Biochemist: The target is a RelE/ParE family toxin from a type II toxin-antitoxin system of Alphaproteobacteria: MSRAVLAPIAERDLLQIVRWIAQDNPAVAMAFRDALNDIATSIGNHPEIGVVKSCLASPSTRFLTIKGFPYVVVYTTDKTPPLIVRVIHGARDFPEVLRDL

The starting binder is a nanobody: QVQLVESGGGLVQPGGSLRLSCAASGFTSSSYDMAWFRQAPGKEREGVSWLFTDDGGTTYVDSVKDRFTISRHNANNTVYLQMNMLKPEDTAIYYCAAFTLSSGGGWINLNFYWGQGTQVTVSS

Where do they meet?

Structural biologist: On a mostly helical target surface, where hydrophobic Leu14, Leu15, Val18, Ala22, Pro26 and Met30 lie among polar Glu11, Arg19, Gln23, Arg33 and Asn37. All structures and outcomes here are computed, with no measured affinities behind them. Numbering is sequential along each chain, without an antibody scheme.

Biochemist: Each round modifies the baseline, the best design so far. What do the binder replacements D33W, T53W, F99I and L110Q do?

Structural biologist: Asp33 forms a salt bridge with target Arg19, which Thr53 grazes. Phe99 covers target Leu15 and Val18, while Leu110 contacts target Val18, Ala29, Met30 and Arg33. The variant ranks far lower, with no reliable pose. Losing both charge pairing and hydrophobic packing may explain it.

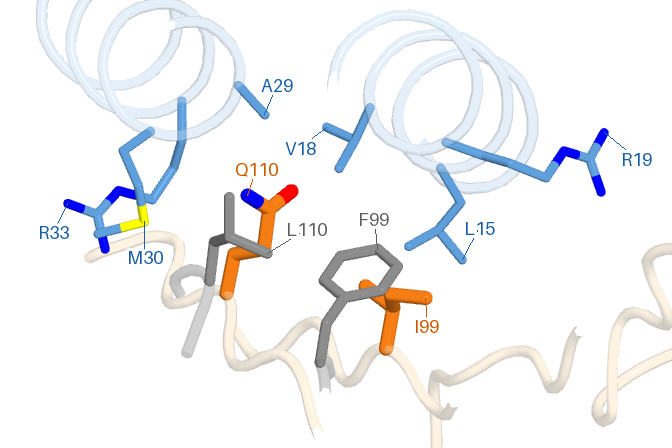
L110Q and F99I near target Leu15, Val18 and Met30, with old side chains gray, new ones orange and target residues blue. Throughout, dashed lines are the polar contacts of just the one model drawn; the text follows the consensus of the predictions, so the two can differ.

Biochemist: What about D54Y, L101K and G106V?

Structural biologist: Asp54 also pairs with target Arg19, Leu101 rests against target Leu14 and Val18, and Gly106 shares a backbone hydrogen bond with target Arg3. This is a far poorer predicted binder that cannot be placed confidently. Lysine facing a hydrophobic patch is one plausible cause.

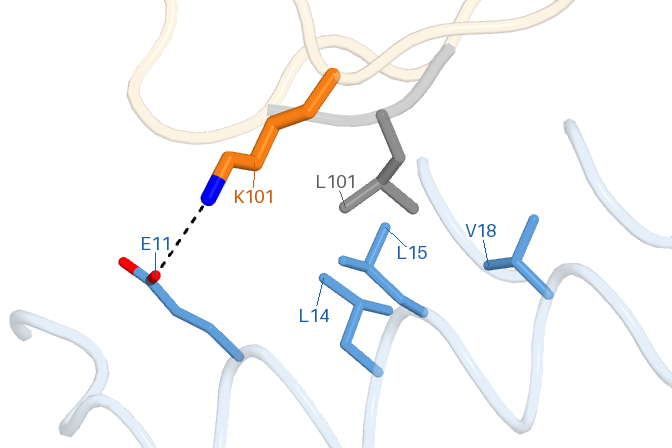
L101K beside target Leu14, Leu15 and Val18.

Biochemist: And S103I with W107I, in CDR3?

Structural biologist: Ser103 hydrogen-bonds to target Glu11, and Trp107 lies against target Arg3 and Asn37. The pair ranks higher and becomes the baseline. Ile103 contacts Glu11 without that bond, and Ile107 hardly reaches the target. Binder Ile108 gains packing against target Arg33, while Leu101 leaves target Val18. The loop may settle better, though the contacts give no clear explanation.

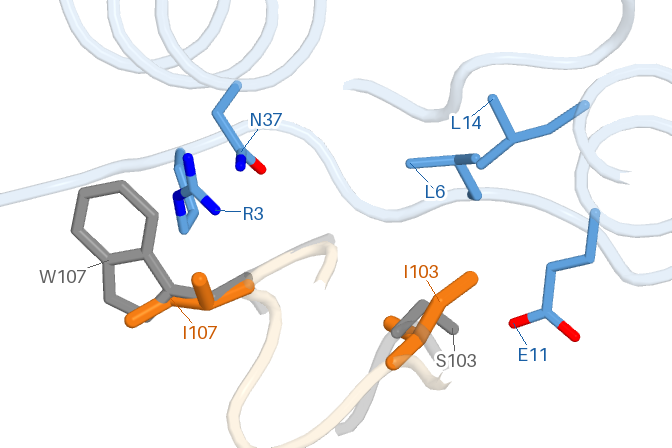
S103I and W107I with target Arg3, Glu11 and Asn37.

Biochemist: How do D54M, G106D and L110I fare?

Structural biologist: Asp54 and Gly106 hold target Arg19 and Arg3, respectively; Leu110 touches target Val18, Ala29 and Met30, with a backbone hydrogen bond to Arg33. The combination is computed to be unfavorable. The salt bridge and backbone bonds at these positions disappear, and Ile110 packs against Arg33 but misses Ala29. The lost polar interactions probably contribute.

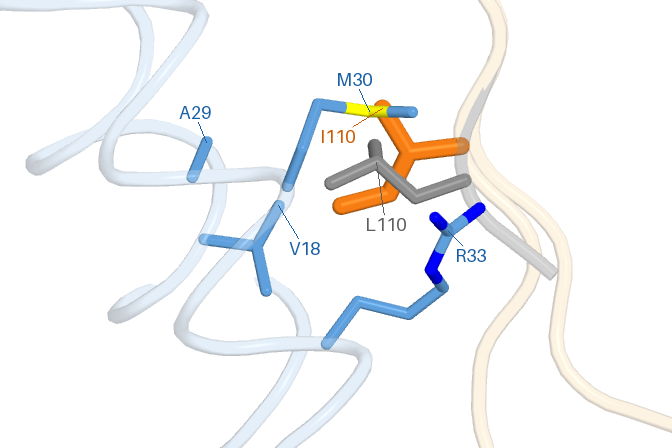
L110I among target Val18, Ala29, Met30 and Arg33.

Biochemist: What does T53S do alone?

Structural biologist: Thr53, in CDR2, only brushes target Arg19. The ranking is essentially unchanged, so the baseline stays. Serine is equally peripheral, suggesting that threonine's methyl group matters little.

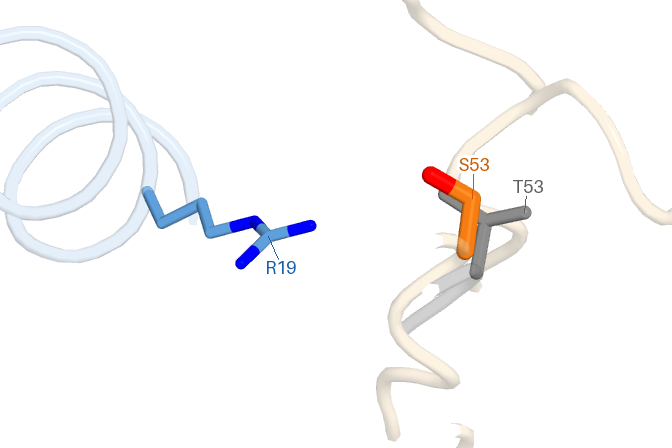
T53S near target Arg19.

Biochemist: And F52M with T59V?

Structural biologist: Phe52 leans on target Arg19, and Thr59 hydrogen-bonds to target Gln23. This ranks about level and is not kept. Methionine preserves the Arg19 contact, while valine, shaped like threonine but lacking its hydroxyl, simply rests against Gln23. That hydrogen bond may be dispensable, unless the replacements offset each other.

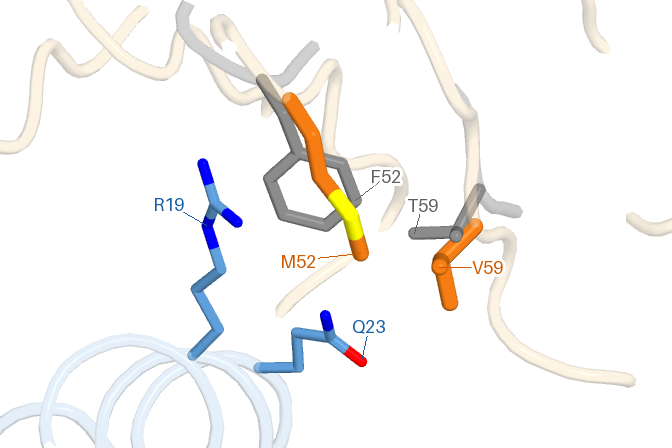
F52M and T59V beside target Arg19 and Gln23.

Biochemist: What happens with F52A?

Structural biologist: It removes the ring lying against target Arg19. The result is a better predicted binder and is carried forward. Alanine makes only glancing contact here. Perhaps a small side chain leaves the arginine more room beside the binder's aspartates, something bulky methionine would not offer.

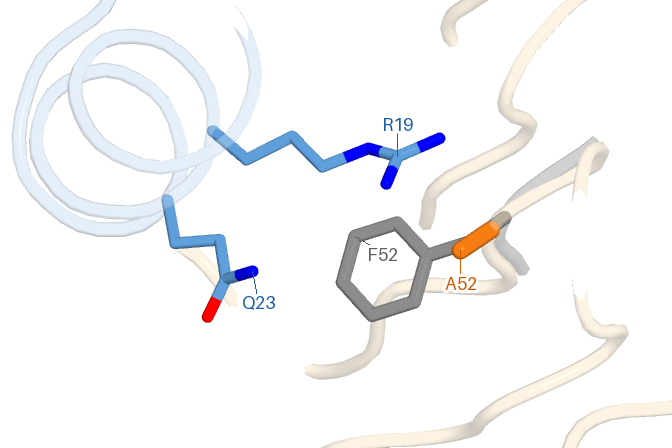
F52A with target Arg19 and Gln23.

Biochemist: Then A52Y with F112L?

Structural biologist: Ala52 skims target Arg19, and Phe112 covers target Ala22 and Pro26. The pair is inferior by the score. Tyr52 contacts Arg19 and hydrogen-bonds to target Gln23, but binder Thr59 loses its own bond there. Leu112 retains only Pro26. Renewed bulk at 52 could be responsible, though its effect is not isolated.

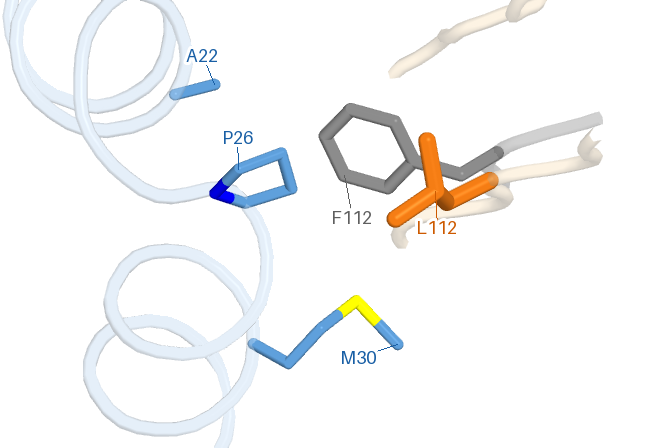
F112L near target Ala22, Pro26 and Met30.

Biochemist: What about G104T?

Structural biologist: Gly104 sits in CDR3 without any lasting target contact. The replacement is computed to be favorable and joins the baseline. Threonine makes no steady contact either, so the interface does not explain this. It might restrict a flexible loop.

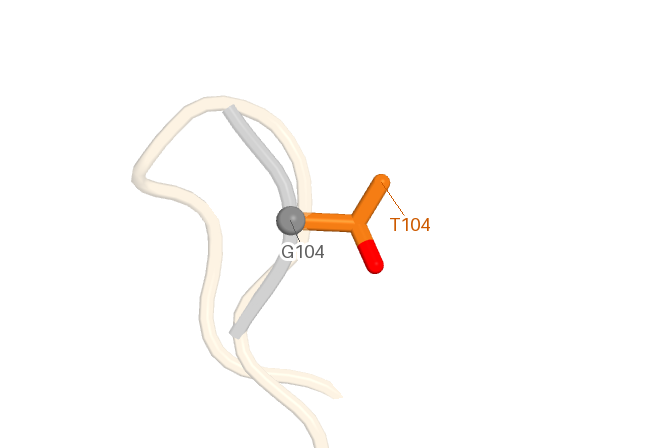
G104T in the binder, with no target residue close enough to show.

Biochemist: Does L101I make a difference?

Structural biologist: In this baseline, Leu101 spans target Leu14, Leu15 and Val18. The variant ranks lower. Isoleucine keeps the leucines but loses Val18. Since it is similarly hydrophobic, shape is the likely issue: branching nearer the backbone changes its reach.

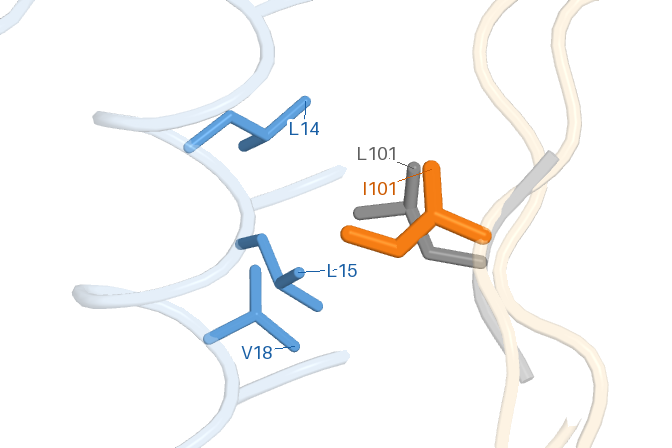
L101I against target Leu14, Leu15 and Val18.

Biochemist: How about D54K, I103N and I107Y?

Structural biologist: Asp54 pairs with target Arg19, Ile103 touches target Glu11, and Ile107 grazes target Arg3 and Asn37. This is a poorer predicted binder. Asn103 hydrogen-bonds to Glu11 and Tyr107 packs more closely, but Lys54 has no stable partner, and binder Ile108 loses packing against target Leu36 and Asn37. Reversing the charge beside Arg19 plausibly outweighs the additions.

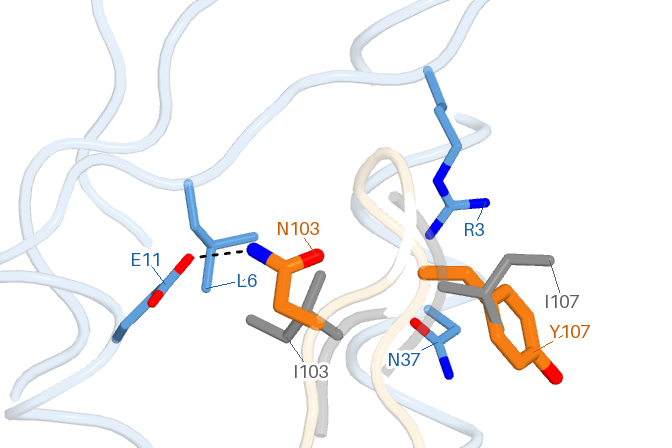
I103N and I107Y with target Arg3, Glu11 and Asn37.

Biochemist: What comes of W50S, L101D and L110R?

Structural biologist: Trp50 covers target Arg19, Ala22 and Gln23, while Leu101 and Leu110 share the hydrophobic surface around target Val18. The variant is far inferior by the score. No dependable pose emerges, probably because a broad aromatic face is removed and charges are introduced opposite nonpolar residues.

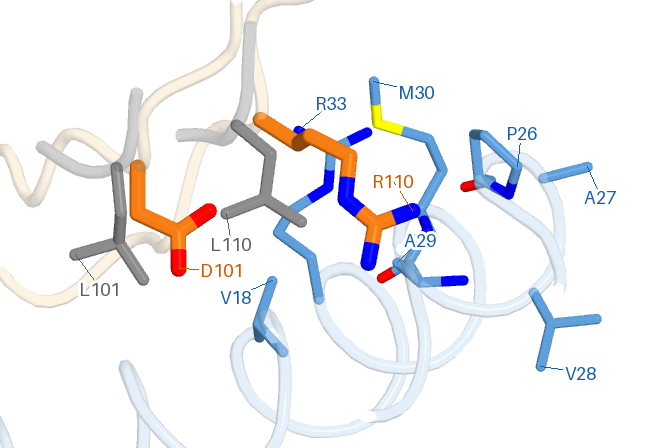
L110R and L101D, overlaid on the earlier design's pose, near target Val18, Ala29, Met30 and Arg33.

Biochemist: And T59I, I103L and I108L?

Structural biologist: Thr59 bonds to target Gln23, and Ile103 meets target Glu11. Ile108 nestles among target Leu6, Leu14, Arg33, Leu36 and Asn37. This round ranks much lower. Ile59 and Leu103 keep their partners, minus the hydrogen bond, while Leu108 packs against only Arg33 and Leu36, retaining a backbone bond to Asn37. Binder Leu101 also loses Leu14, and Trp50 loses target Arg19, so the combination seems to loosen packing broadly.

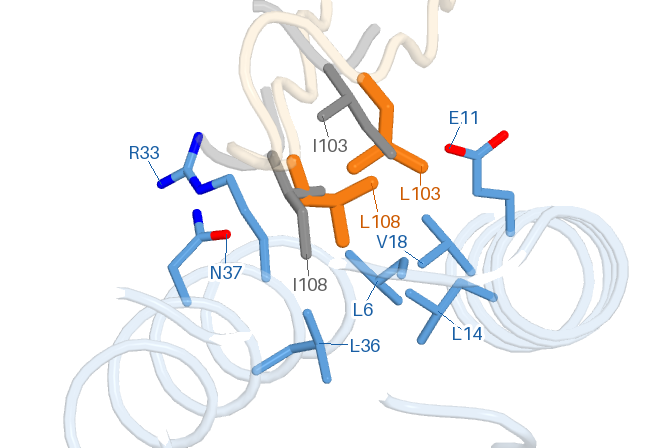
I108L and I103L near target Leu6, Glu11, Leu14 and Leu36.

Biochemist: What do T53S, T100Q and F112W give?

Structural biologist: Thr53 scarcely reaches target Arg19, Thr100 has no persistent target partner, and Phe112 now touches target Ala22, Pro26 and Met30. The set is superior by the score and is adopted. Ser53 and Gln100 remain peripheral, and Trp112 contacts Ala22 and Pro26. T53S alone is neutral in the earlier baseline, which points toward the other replacements, but the contacts do not explain the gain.

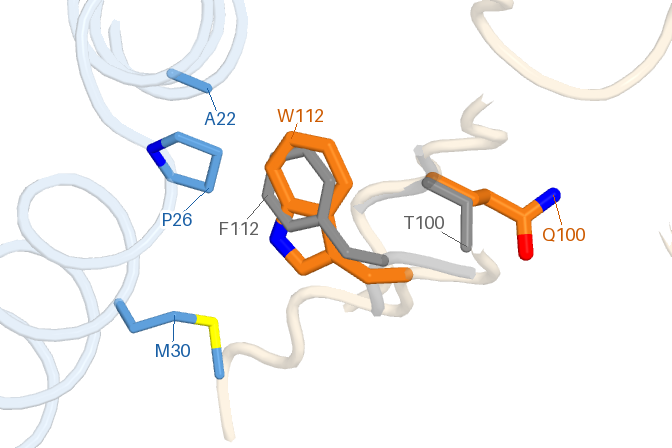
F112W and T100Q with target Ala22, Pro26 and Met30.

Biochemist: What about D33E, I103M, I107Y and L110D?

Structural biologist: Asp33 pairs with target Arg19, Ile103 meets target Glu11, Ile107 brushes target Arg3 and Asn37, and Leu110 sits among target Val18, Ala29, Met30 and Arg33. This is computed to be strongly unfavorable. Glu33 keeps the salt bridge, Met103 keeps Glu11, and Tyr107 adds packing. Asp110 gains a salt bridge to Arg33 but abandons Val18 and Ala29, probably a poor exchange given the cost of stripping water from a carboxylate.

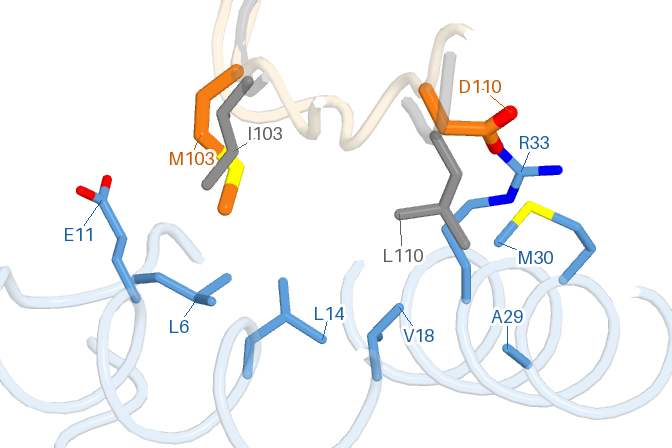
L110D and I103M near target Glu11, Val18, Met30 and Arg33.

Biochemist: And D33P, D54Y and I108L?

Structural biologist: Both aspartates engage target Arg19, while Ile108 lies against the target patch around Leu14 and Leu36. The variant is a much poorer predicted binder, with no trustworthy placement. Depriving Arg19 of its acidic partners is a likely cause, and proline could also distort CDR1.

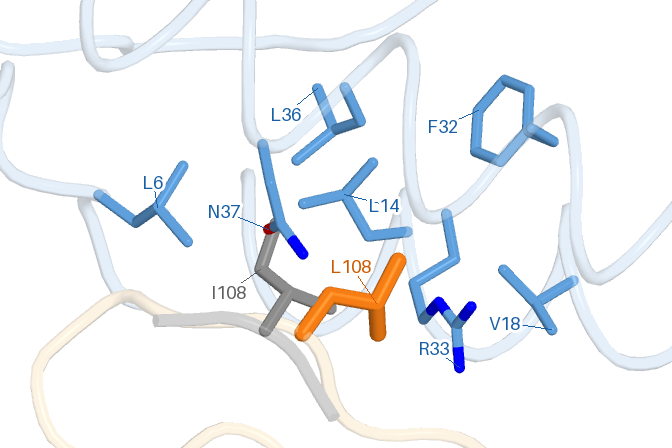
I108L among target Leu6, Leu14, Phe32 and Leu36.

Biochemist: How does F99W do?

Structural biologist: Phe99 currently rests on target Val18. Tryptophan ranks lower. It additionally reaches target Leu15 and Arg19, but binder Trp50 loses target Ala22 and Thr59 loses its bond to target Gln23. The larger ring apparently gains contacts at its neighbors' expense.

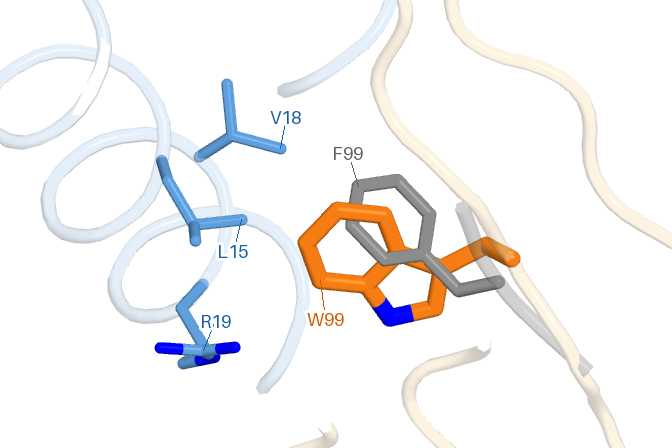
F99W beside target Leu15, Val18 and Arg19.

Biochemist: What about I103V, I108L, L110V and W112V?

Structural biologist: Ile103 touches target Glu11; Ile108, target Leu6, Leu14, Arg33, Leu36 and Asn37; Leu110, the target patch around Ala29; and Trp112, target Ala22 and Pro26. The combination ranks higher and becomes the baseline.

Val103 adds target Leu15. Leu108 trades packing against Leu6 and Asn37 for target Val18 and Phe32. Val110 keeps its patch and adds a backbone bond to Arg33, while Val112 moves to target Met30. Binder Phe99 leaves Val18 to take over Ala22 and Pro26, and Leu101 shifts from Leu14 and Leu15 toward target Arg19. CDR3 seems to repack as a unit, which may be why I108L fares differently in this company.

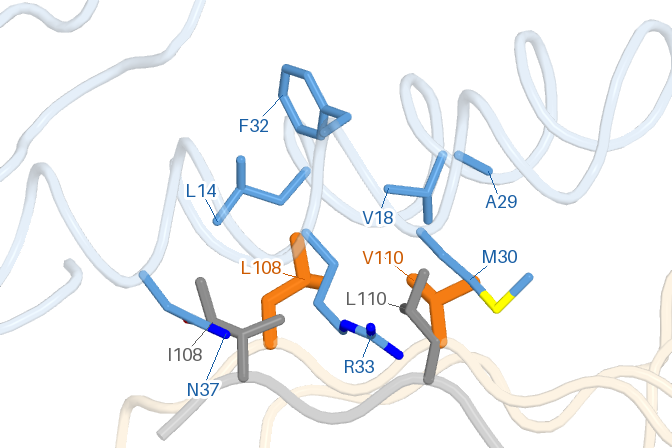
I108L and L110V with target Leu14, Val18, Phe32 and Arg33.

Biochemist: And N109Q?

Structural biologist: Asn109 lightly touches target Arg33. The ranking hardly moves, and the baseline stands. Glutamine remains just as marginal, so its extra length appears to add nothing.

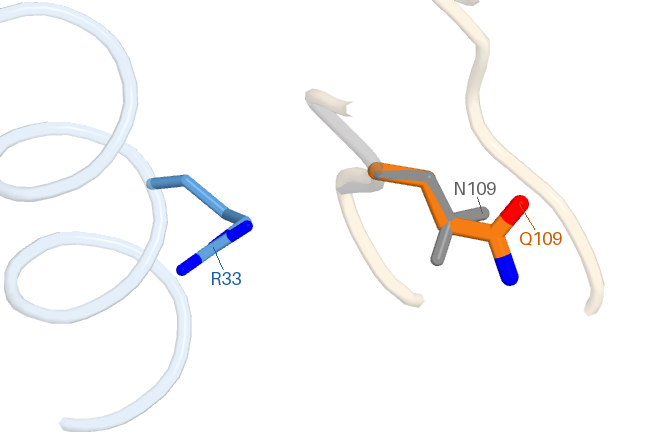
N109Q near target Arg33.

Biochemist: Which design is best overall?

Structural biologist: The one carrying F52A, T53S, T100Q, S103V, G104T, W107I, I108L, L110V and F112V. It is a far better predicted binder than the start, with a confidently modelled interface: QVQLVESGGGLVQPGGSLRLSCAASGFTSSSYDMAWFRQAPGKEREGVSWLASDDGGTTYVDSVKDRFTISRHNANNTVYLQMNMLKPEDTAIYYCAAFQLSVTGGILNVNVYWGQGTQVTVSS

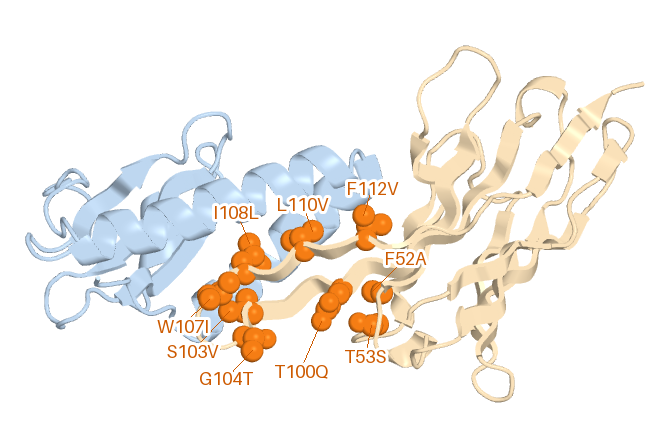
The whole final complex, with the target pale blue, the binder pale orange and side chains differing from the start as orange spheres.

Biochemist: So what does this target want from a binder?

Structural biologist: The predictions favor acidic residues at binder positions 33 and 54 around target Arg19, with small alanine at 52 and Trp50 alongside. Framework Phe37 and Trp114 cover target Pro26, though neither is varied, and Gly106 keeps its backbone bond with target Arg3.

In CDR3, they favor hydrophobic side chains that fit together: phenylalanine over tryptophan at 99, leucine over isoleucine at 101, and leucine at 108 when accompanied by valines at 103, 110 and 112. Threonine is preferred to glycine at 104 despite lacking steady target contact.

They disfavor combinations that remove Arg19's acidic partners or put polar or charged groups at 101 or 110. Extra contacts alone are an unreliable guide, because a new ring or salt bridge can come with losses in the surrounding packing.